User: What chemical problem does this site on the endoribonuclease HigB pose for a nanobody?

Expert: It mixes greasy side chains with charges of both signs, so a binder must cover nonpolar surface without stranding polar groups. All structures and effects here are computed, not measured, with each outcome coming from a comparison of predicted interfaces.

User: Here are the sequences, each numbered sequentially rather than by an antibody scheme.

Target: MIKSFRHKGLKRFYSSGSTAGIQVDHAKKLRMQLAALDTAISVEDMDIPGFRLHPLKGKDKGRWSIWVNGNWRMTFEFRDGNAYILDYEDYH

Starting nanobody: QVQLQESGGGLVQPGGSLRLSCAASGSIGRLFLMGWYRQPPGKQREWVATIYDTGRTNYADSVKGRFAISRDNAKNTVYLQMNDLKPEDTAVYYCNAISEDDQSWGQGTQVTVSS

Structure prediction before any mutation:
Amino acid sequence: MIKSFRHKGLKRFYSSGSTAGIQVDHAKKLRMQLAALDTAISVEDMDIPGFRLHPLKGKDKGRWSIWVNGNWRMTFEFRDGNAYILDYEDYH
Amino acid sequence: QVQLQESGGGLVQPGGSLRLSCAASGSIGRLFLMGWYRQPPGKQREWVATIYDTGRTNYADSVKGRFAISRDNAKNTVYLQMNDLKPEDTAVYYCNAISEDDQSWGQGTQVTVSS
Repeated sequence: MIKSFRHKGLKRFYSSGSTAGIQVDHAKKLRMQLAALDTAISVEDMDIPGFRLHPLKGKDKGRWSIWVNGNWRMTFEFRDGNAYILDYEDYH
Repeated sequence: QVQLQESGGGLVQPGGSLRLSCAASGSIGRLFLMGWYRQPPGKQREWVATIYDTGRTNYADSVKGRFAISRDNAKNTVYLQMNDLKPEDTAVYYCNAISEDDQSWGQGTQVTVSS
């Protein structure tokens, strides 16, 4: 289950479907990723082809990343069957 | 595109059982997961159960031990066996699927649990 967000535009998209705070051409992929994350009980449930799930390192140790499009990622912490502190980031 | 069609809903007494089916058709690519959601009267749609292409299953706490999700890969069909049904299980049940290219929803099947 998704419990919290860092990115306000992603939170708004999740809660209301508003695309005002995200890139519109990412909406379909983000919807799929949010739906999968809502049903996950372990982070391995997010190991879906095309998502490119991997753990982050350094200052972001304890977070996971999935690929949205181009340089864009959705990142999150996962513990006790829940996802926390979801972010939506451009990795240049 | 993937089309989803639910069936098997109906009226049942408390403590009874129903089996829902969801058949996937159309331009079916690889389905990574299929699942069930429900929308109780006057409430938001809520997740019920998911089955992954690996055979792994996940359940909402409210249905654990009473509902069982299963899949027939040859028919691209997912089933929801609902046992020990309660009035709180009354809802429209929707099938969902995630494929390589898209997320798809069925049109829903009504389940009513009433004396």

The starting design is our baseline. In its CDR2, T50 only grazes the target's T39. What does T50Q do?

Expert: It is predicted to be tolerated, with little change, so the baseline stays. Q50 hydrogen-bonds to the side chain and backbone of T39, while the binder's Y52 loses its bond there. The trade probably cancels out.

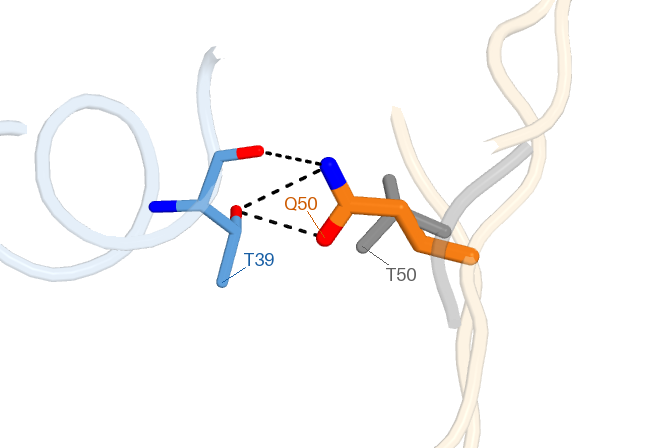
T50Q beside the target's T39, with the old side chain gray, the new one orange and target residues blue. Throughout, dashed lines are the polar contacts of just the one model drawn; a bond that most other predictions lack is treated as absent in the text.

User: The binder's F32, in CDR1, rests on the target's I48 and P49, and its I98, in CDR3, on M32 and A36. What about F32E/I98L?

Expert: The pair is predicted to diminish binding sharply, and no reliable placement emerges. A charge against nonpolar residues is a plausible cause, though the mutations are not separated.

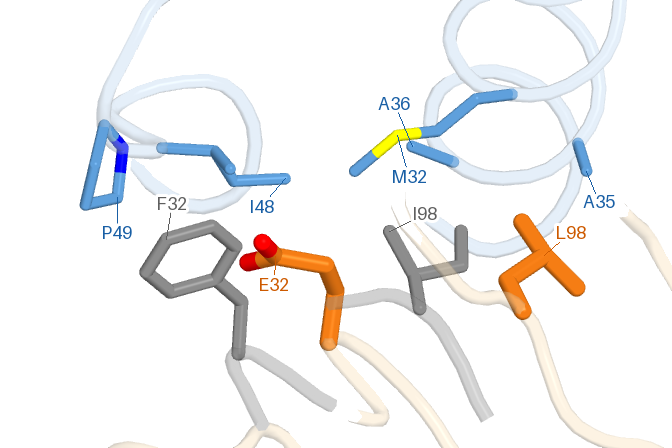
F32E/I98L with the target's M32, A35, A36, I48 and P49.

User: D102, in CDR3, lies against the target's K28 and forms a salt bridge with it. And D102E?

Expert: Predicted affinity hardly moves, and the baseline stands. The longer E102 only brushes K28 and the target's M32, suggesting that the salt bridge contributes little.

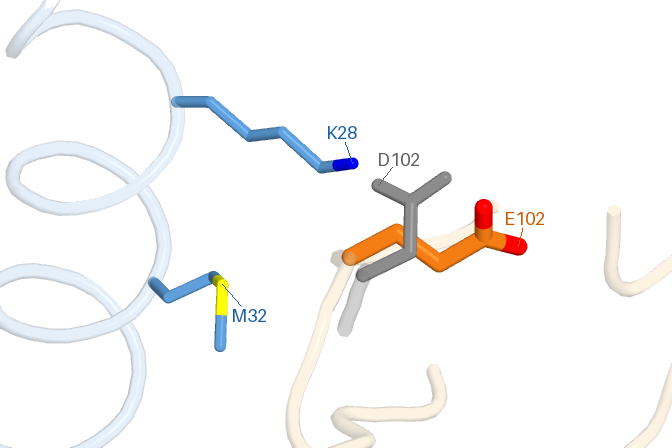
D102E with the target's K28 and M32.

User: In CDR2, Y52 hydrogen-bonds to the target's T39 and leans on D45. N58 bonds to D45 and the T39 backbone, and touches I41. How does Y52F/N58A fare?

Expert: It is expected to be a weaker binder, and its pose is uncertain. Both side chains lose their hydrogen-bonding groups, which likely matters, but I cannot divide the blame.

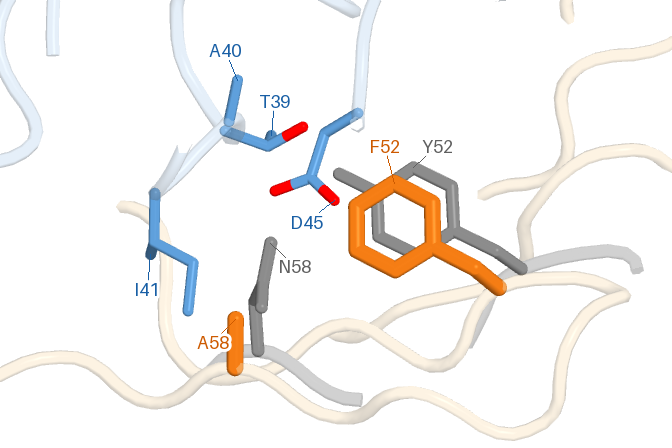
Y52F/N58A with the target's T39, A40, I41 and D45.

User: What about N58R alone, replacing the amide that bridges the target's T39 and D45?

Expert: Predicted affinity falls, with no dependable pose. Arginine could in principle pair with D45, but may be too long for the space asparagine fits.

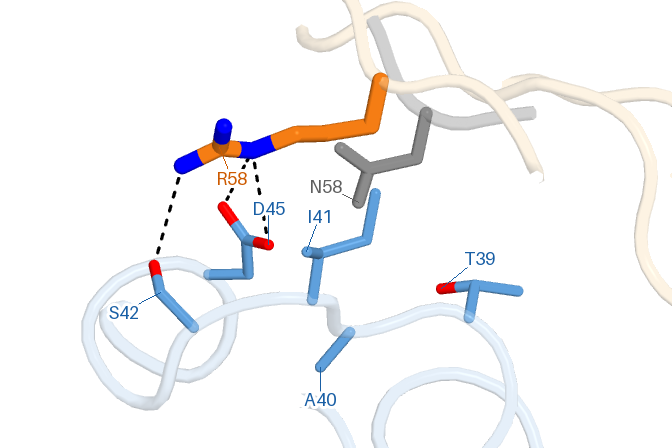
N58R with the target's T39, I41, S42 and D45.

User: D101, in CDR3, hydrogen-bonds through its backbone to the target's K28. Does D101K matter?

Expert: The modelled interaction stays about level, so it is not adopted. K101 only skims the target's K28 and M32. Tolerance of a reversed charge suggests a side chain at the interface's edge.

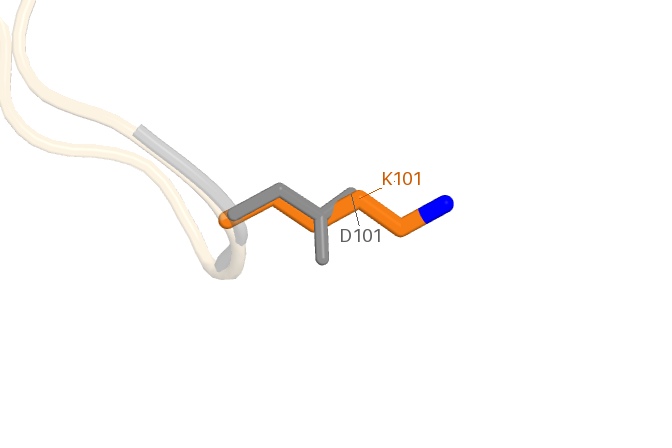
D101K, with no target residue near enough to be drawn.

User: R56, in CDR2, forms a salt bridge with the target's D45. What happens with R56Y?

Expert: It is predicted to be severely damaging, leaving no trustworthy pose. The likely reason is that D45 loses its positive partner and faces a bulky ring instead.

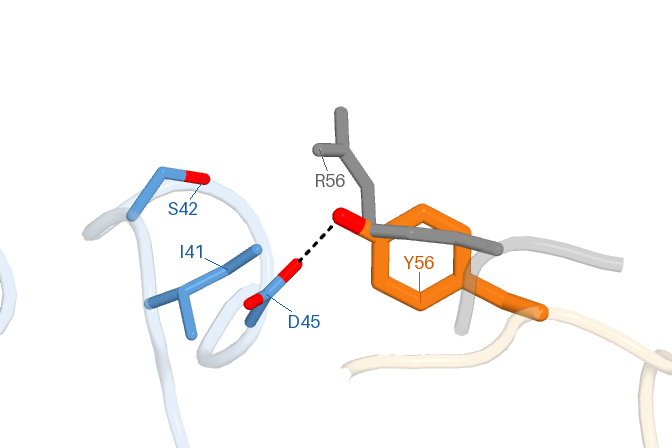
R56Y with the target's I41, S42 and D45.

User: And Y52D, replacing the tyrosine that contacts the target's T39 and D45?

Expert: Predicted affinity falls steeply, and the nanobody cannot be placed with confidence. Aspartate removes the ring and probably brings a repelling charge close to D45.

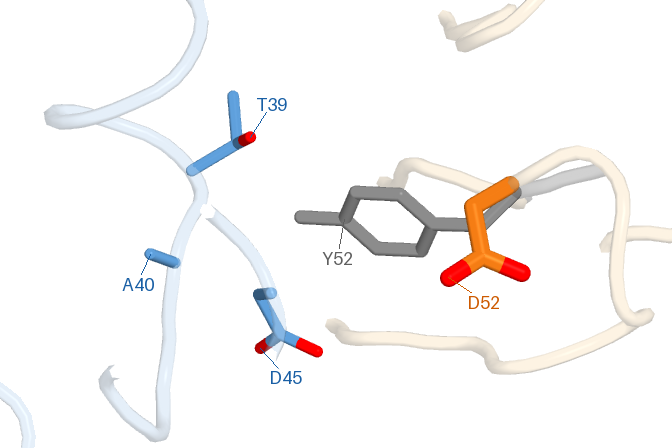
Y52D, laid onto the baseline's pose, with the target's T39, A40 and D45.

User: What does R56K do at the salt bridge with the target's D45?

Expert: It is predicted to boost binding and becomes the baseline. K56 keeps the salt bridge, lies against D45 and adds a hydrogen bond to the target's S42, while the binder's T50 settles onto T39. Lysine's compact charged tip seems to suit this spot better.

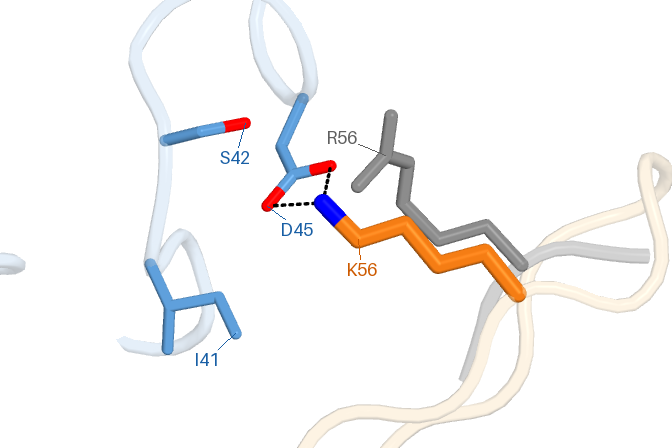
R56K with the target's I41, S42 and D45.

User: F32 still covers the target's I48 and P49, and I98 now meets M32, A35 and A36. How about F32W/I98Y?

Expert: The modelled interaction gets weaker. W32 spreads over the target's M32, A36, I48 and F51 but leaves P49, Y98 keeps M32 and A35, and the binder's D102 no longer rests against K28. Two enlarged side chains may crowd this patch.

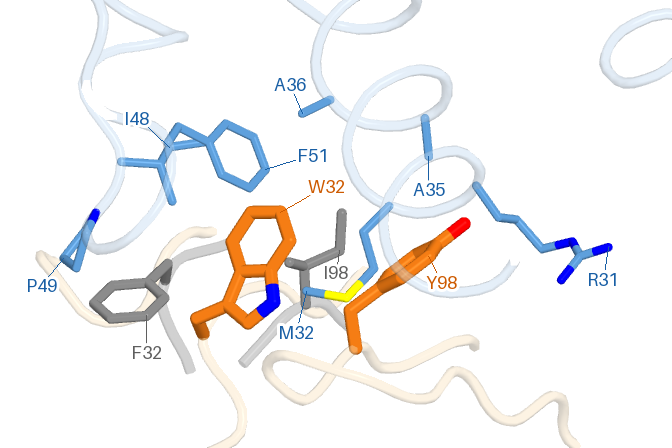
F32W/I98Y with the target's M32, A35, A36, I48, P49 and F51.

User: And F32H/I98L, at those same nonpolar contacts?

Expert: This mutant is expected to be a stronger binder, and both mutations join the baseline. H32 retains the target's I48 and P49, and L98 touches M32 and A36. These similar contacts do not explain the gain or assign credit. Since L98 was also in F32E/I98L, glutamate looks the likelier culprit there.

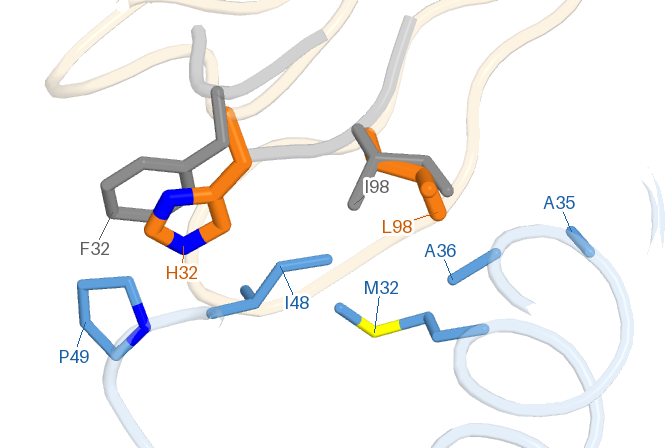
F32H/I98L with the target's M32, A35, A36, I48 and P49.

User: L33, in CDR1, lightly touches the target's T39 and I48, and T50 sits against T39. What about L33I/T50M?

Expert: The pair is predicted to diminish binding greatly, and no convincing pose results. Changed shapes beside T39 might disturb the loops, but either mutation could be responsible.

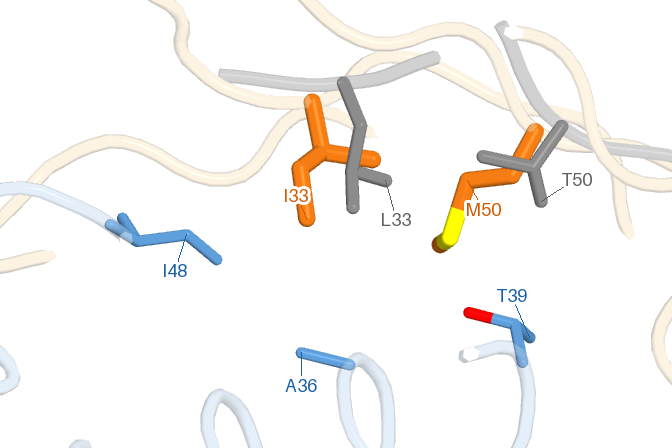
L33I/T50M with the target's A36, T39 and I48.

User: Y52 now bonds to both the backbone and side chain of the target's T39 and still leans on D45. With T50 also at T39, what does T50V/Y52P do?

Expert: It is expected to be a far weaker binder, with an unresolved pose. Proline removes the aromatic ring and may distort CDR2, although valine's share is unknown.

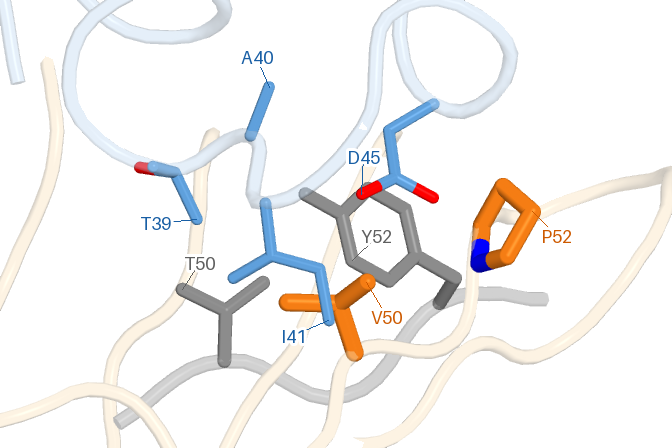
T50V/Y52P with the target's T39, A40, I41 and D45.

User: Y52L/Y59L changes that tyrosine at the target's T39 and D45, plus a CDR2 tyrosine that just brushes I41. What follows?

Expert: Predicted affinity drops a long way, and the nanobody sits differently. L52 touches the target's A36, T39 and D45 without hydrogen bonds, and L59 makes no consistent contact. Leucine may be a poor substitute for the polar ring at 52, but it is not isolated here.

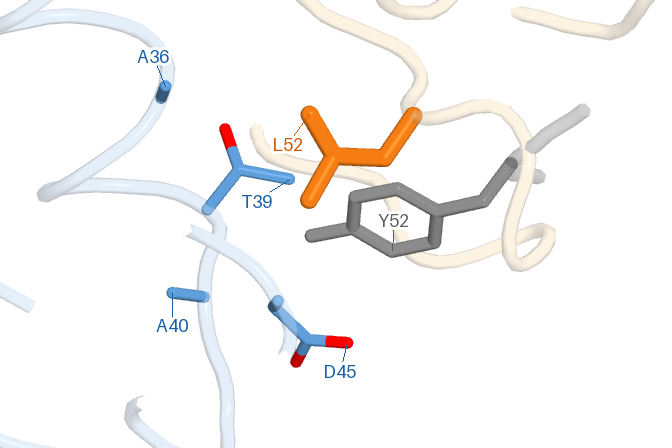
Y52L with the target's A36, T39, A40 and D45.

User: In CDR3, D101 now only skims the target's K28 and M32, and Q103 skims R31, M32 and A35. And D101S/Q103L?

Expert: The pair is predicted to be advantageous and is carried into the baseline. S101 stays peripheral, while L103 nestles against R31 and A35. The binder's L98 loses A36, and D102 loses its salt bridge to K28. New nonpolar contact may outweigh those losses, though neither mutation is tested alone.

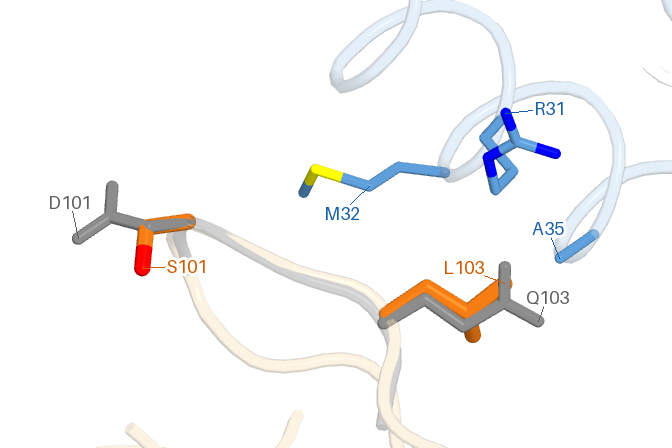
D101S/Q103L with the target's R31, M32 and A35.

User: N58 still links the target's T39, I41 and D45, and L98 rests on M32. What about N58R/L98I?

Expert: The modelled interaction gets much weaker, and the placement is unreliable. N58R was already unfavorable alone, so it is the likelier cause, with restored I98 possibly adding to the loss.

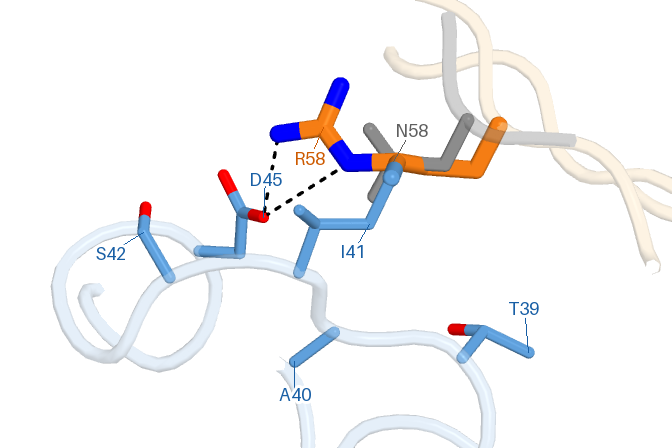
N58R with the target's T39, I41, S42 and D45.

User: How does T50I/L98I fare, changing the residues that lie on the target's T39 and M32?

Expert: Predicted affinity falls. I50 still touches T39, and I98 reaches M32 and A36, but the binder's Y52 loses its hydrogen bonds to T39, and K56 its bond to S42. A shifted CDR2 could contribute, as could giving up leucine at 98.

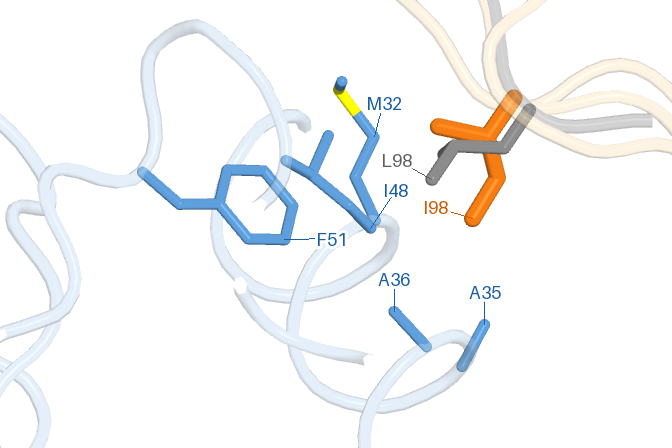
L98I with the target's M32, A35, A36, I48 and F51.

User: Y52 and N58 both contact the target's T39 and D45. What does Y52V/N58A do?

Expert: It is predicted to be very damaging, and no credible pose appears. Shrinking both residues presumably removes surface contact along with hydrogen bonds.

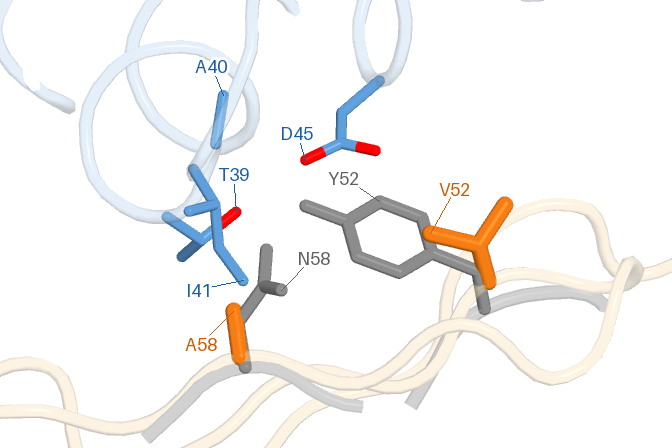
Y52V/N58A with the target's T39, A40, I41 and D45.

User: T50 lies on the target's T39, and L103 on R31 and A35. And T50G/L103I?

Expert: Predicted affinity is essentially unchanged, so the baseline stays. G50 scarcely reaches T39, and I103 meets R31 and M32. The binder's L33 moves onto T39, and its framework Y37 and Q44 hydrogen-bond to the target's D38 and S15 backbone, respectively. These gains may offset the lost bonds from Y52 to T39 and K56 to S42.

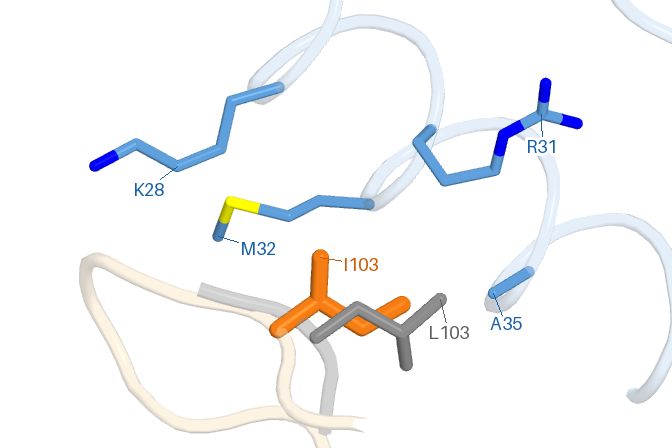
L103I with the target's K28, R31, M32 and A35.

User: Which design comes out best overall?

Expert: The one carrying F32H/R56K/I98L/D101S/Q103L. It is expected to be a far stronger binder than the start, and its interface is confidently modelled.

Its sequence: QVQLQESGGGLVQPGGSLRLSCAASGSIGRLHLMGWYRQPPGKQREWVATIYDTGKTNYADSVKGRFAISRDNAKNTVYLQMNDLKPEDTAVYYCNALSESDLSWGQGTQVTVSS

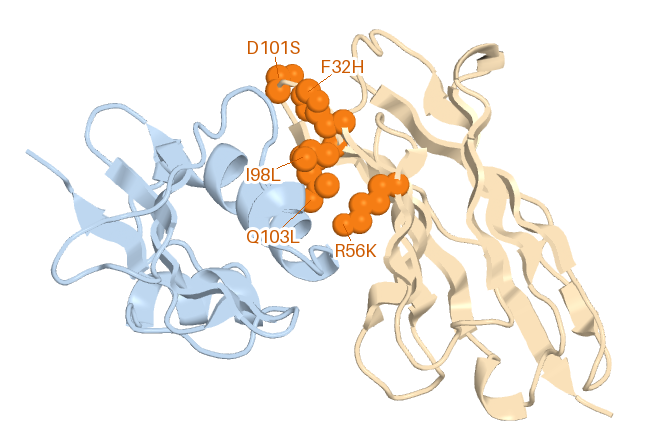
The whole final complex, with the target pale blue, the binder pale orange and the side chains that differ from the start as orange spheres.

User: So what does this target want from a binder?

Expert: The predictions favor a polar CDR2 gripping the target's stretch from T39 to D45. That means tyrosine at binder position 52, asparagine at 58 and a positive charge at 56, preferably lysine, which reaches both S42 and D45. Every mutant replacing Y52 or N58 fares worse, although Y52's hydrogen bonds can apparently be traded for others. Framework W47 supports this region by touching the target's M1 and T39.

Alongside, the predictions favor moderately sized side chains: histidine at 32 over the target's I48 and P49, leucine at 98 on M32, and a branched nonpolar residue at 103 against R31. Positions 101 and 102 look permissive, and a salt bridge to the target's K28 seems dispensable. Threonine can stay at 50, where glutamine and glycine appear tolerated.

They disfavor aspartate at 52, tyrosine at 56 and arginine at 58. On evidence from paired mutations only, they also argue against an acid at 32, large rings at both 32 and 98, and methionine, valine or isoleucine at 50.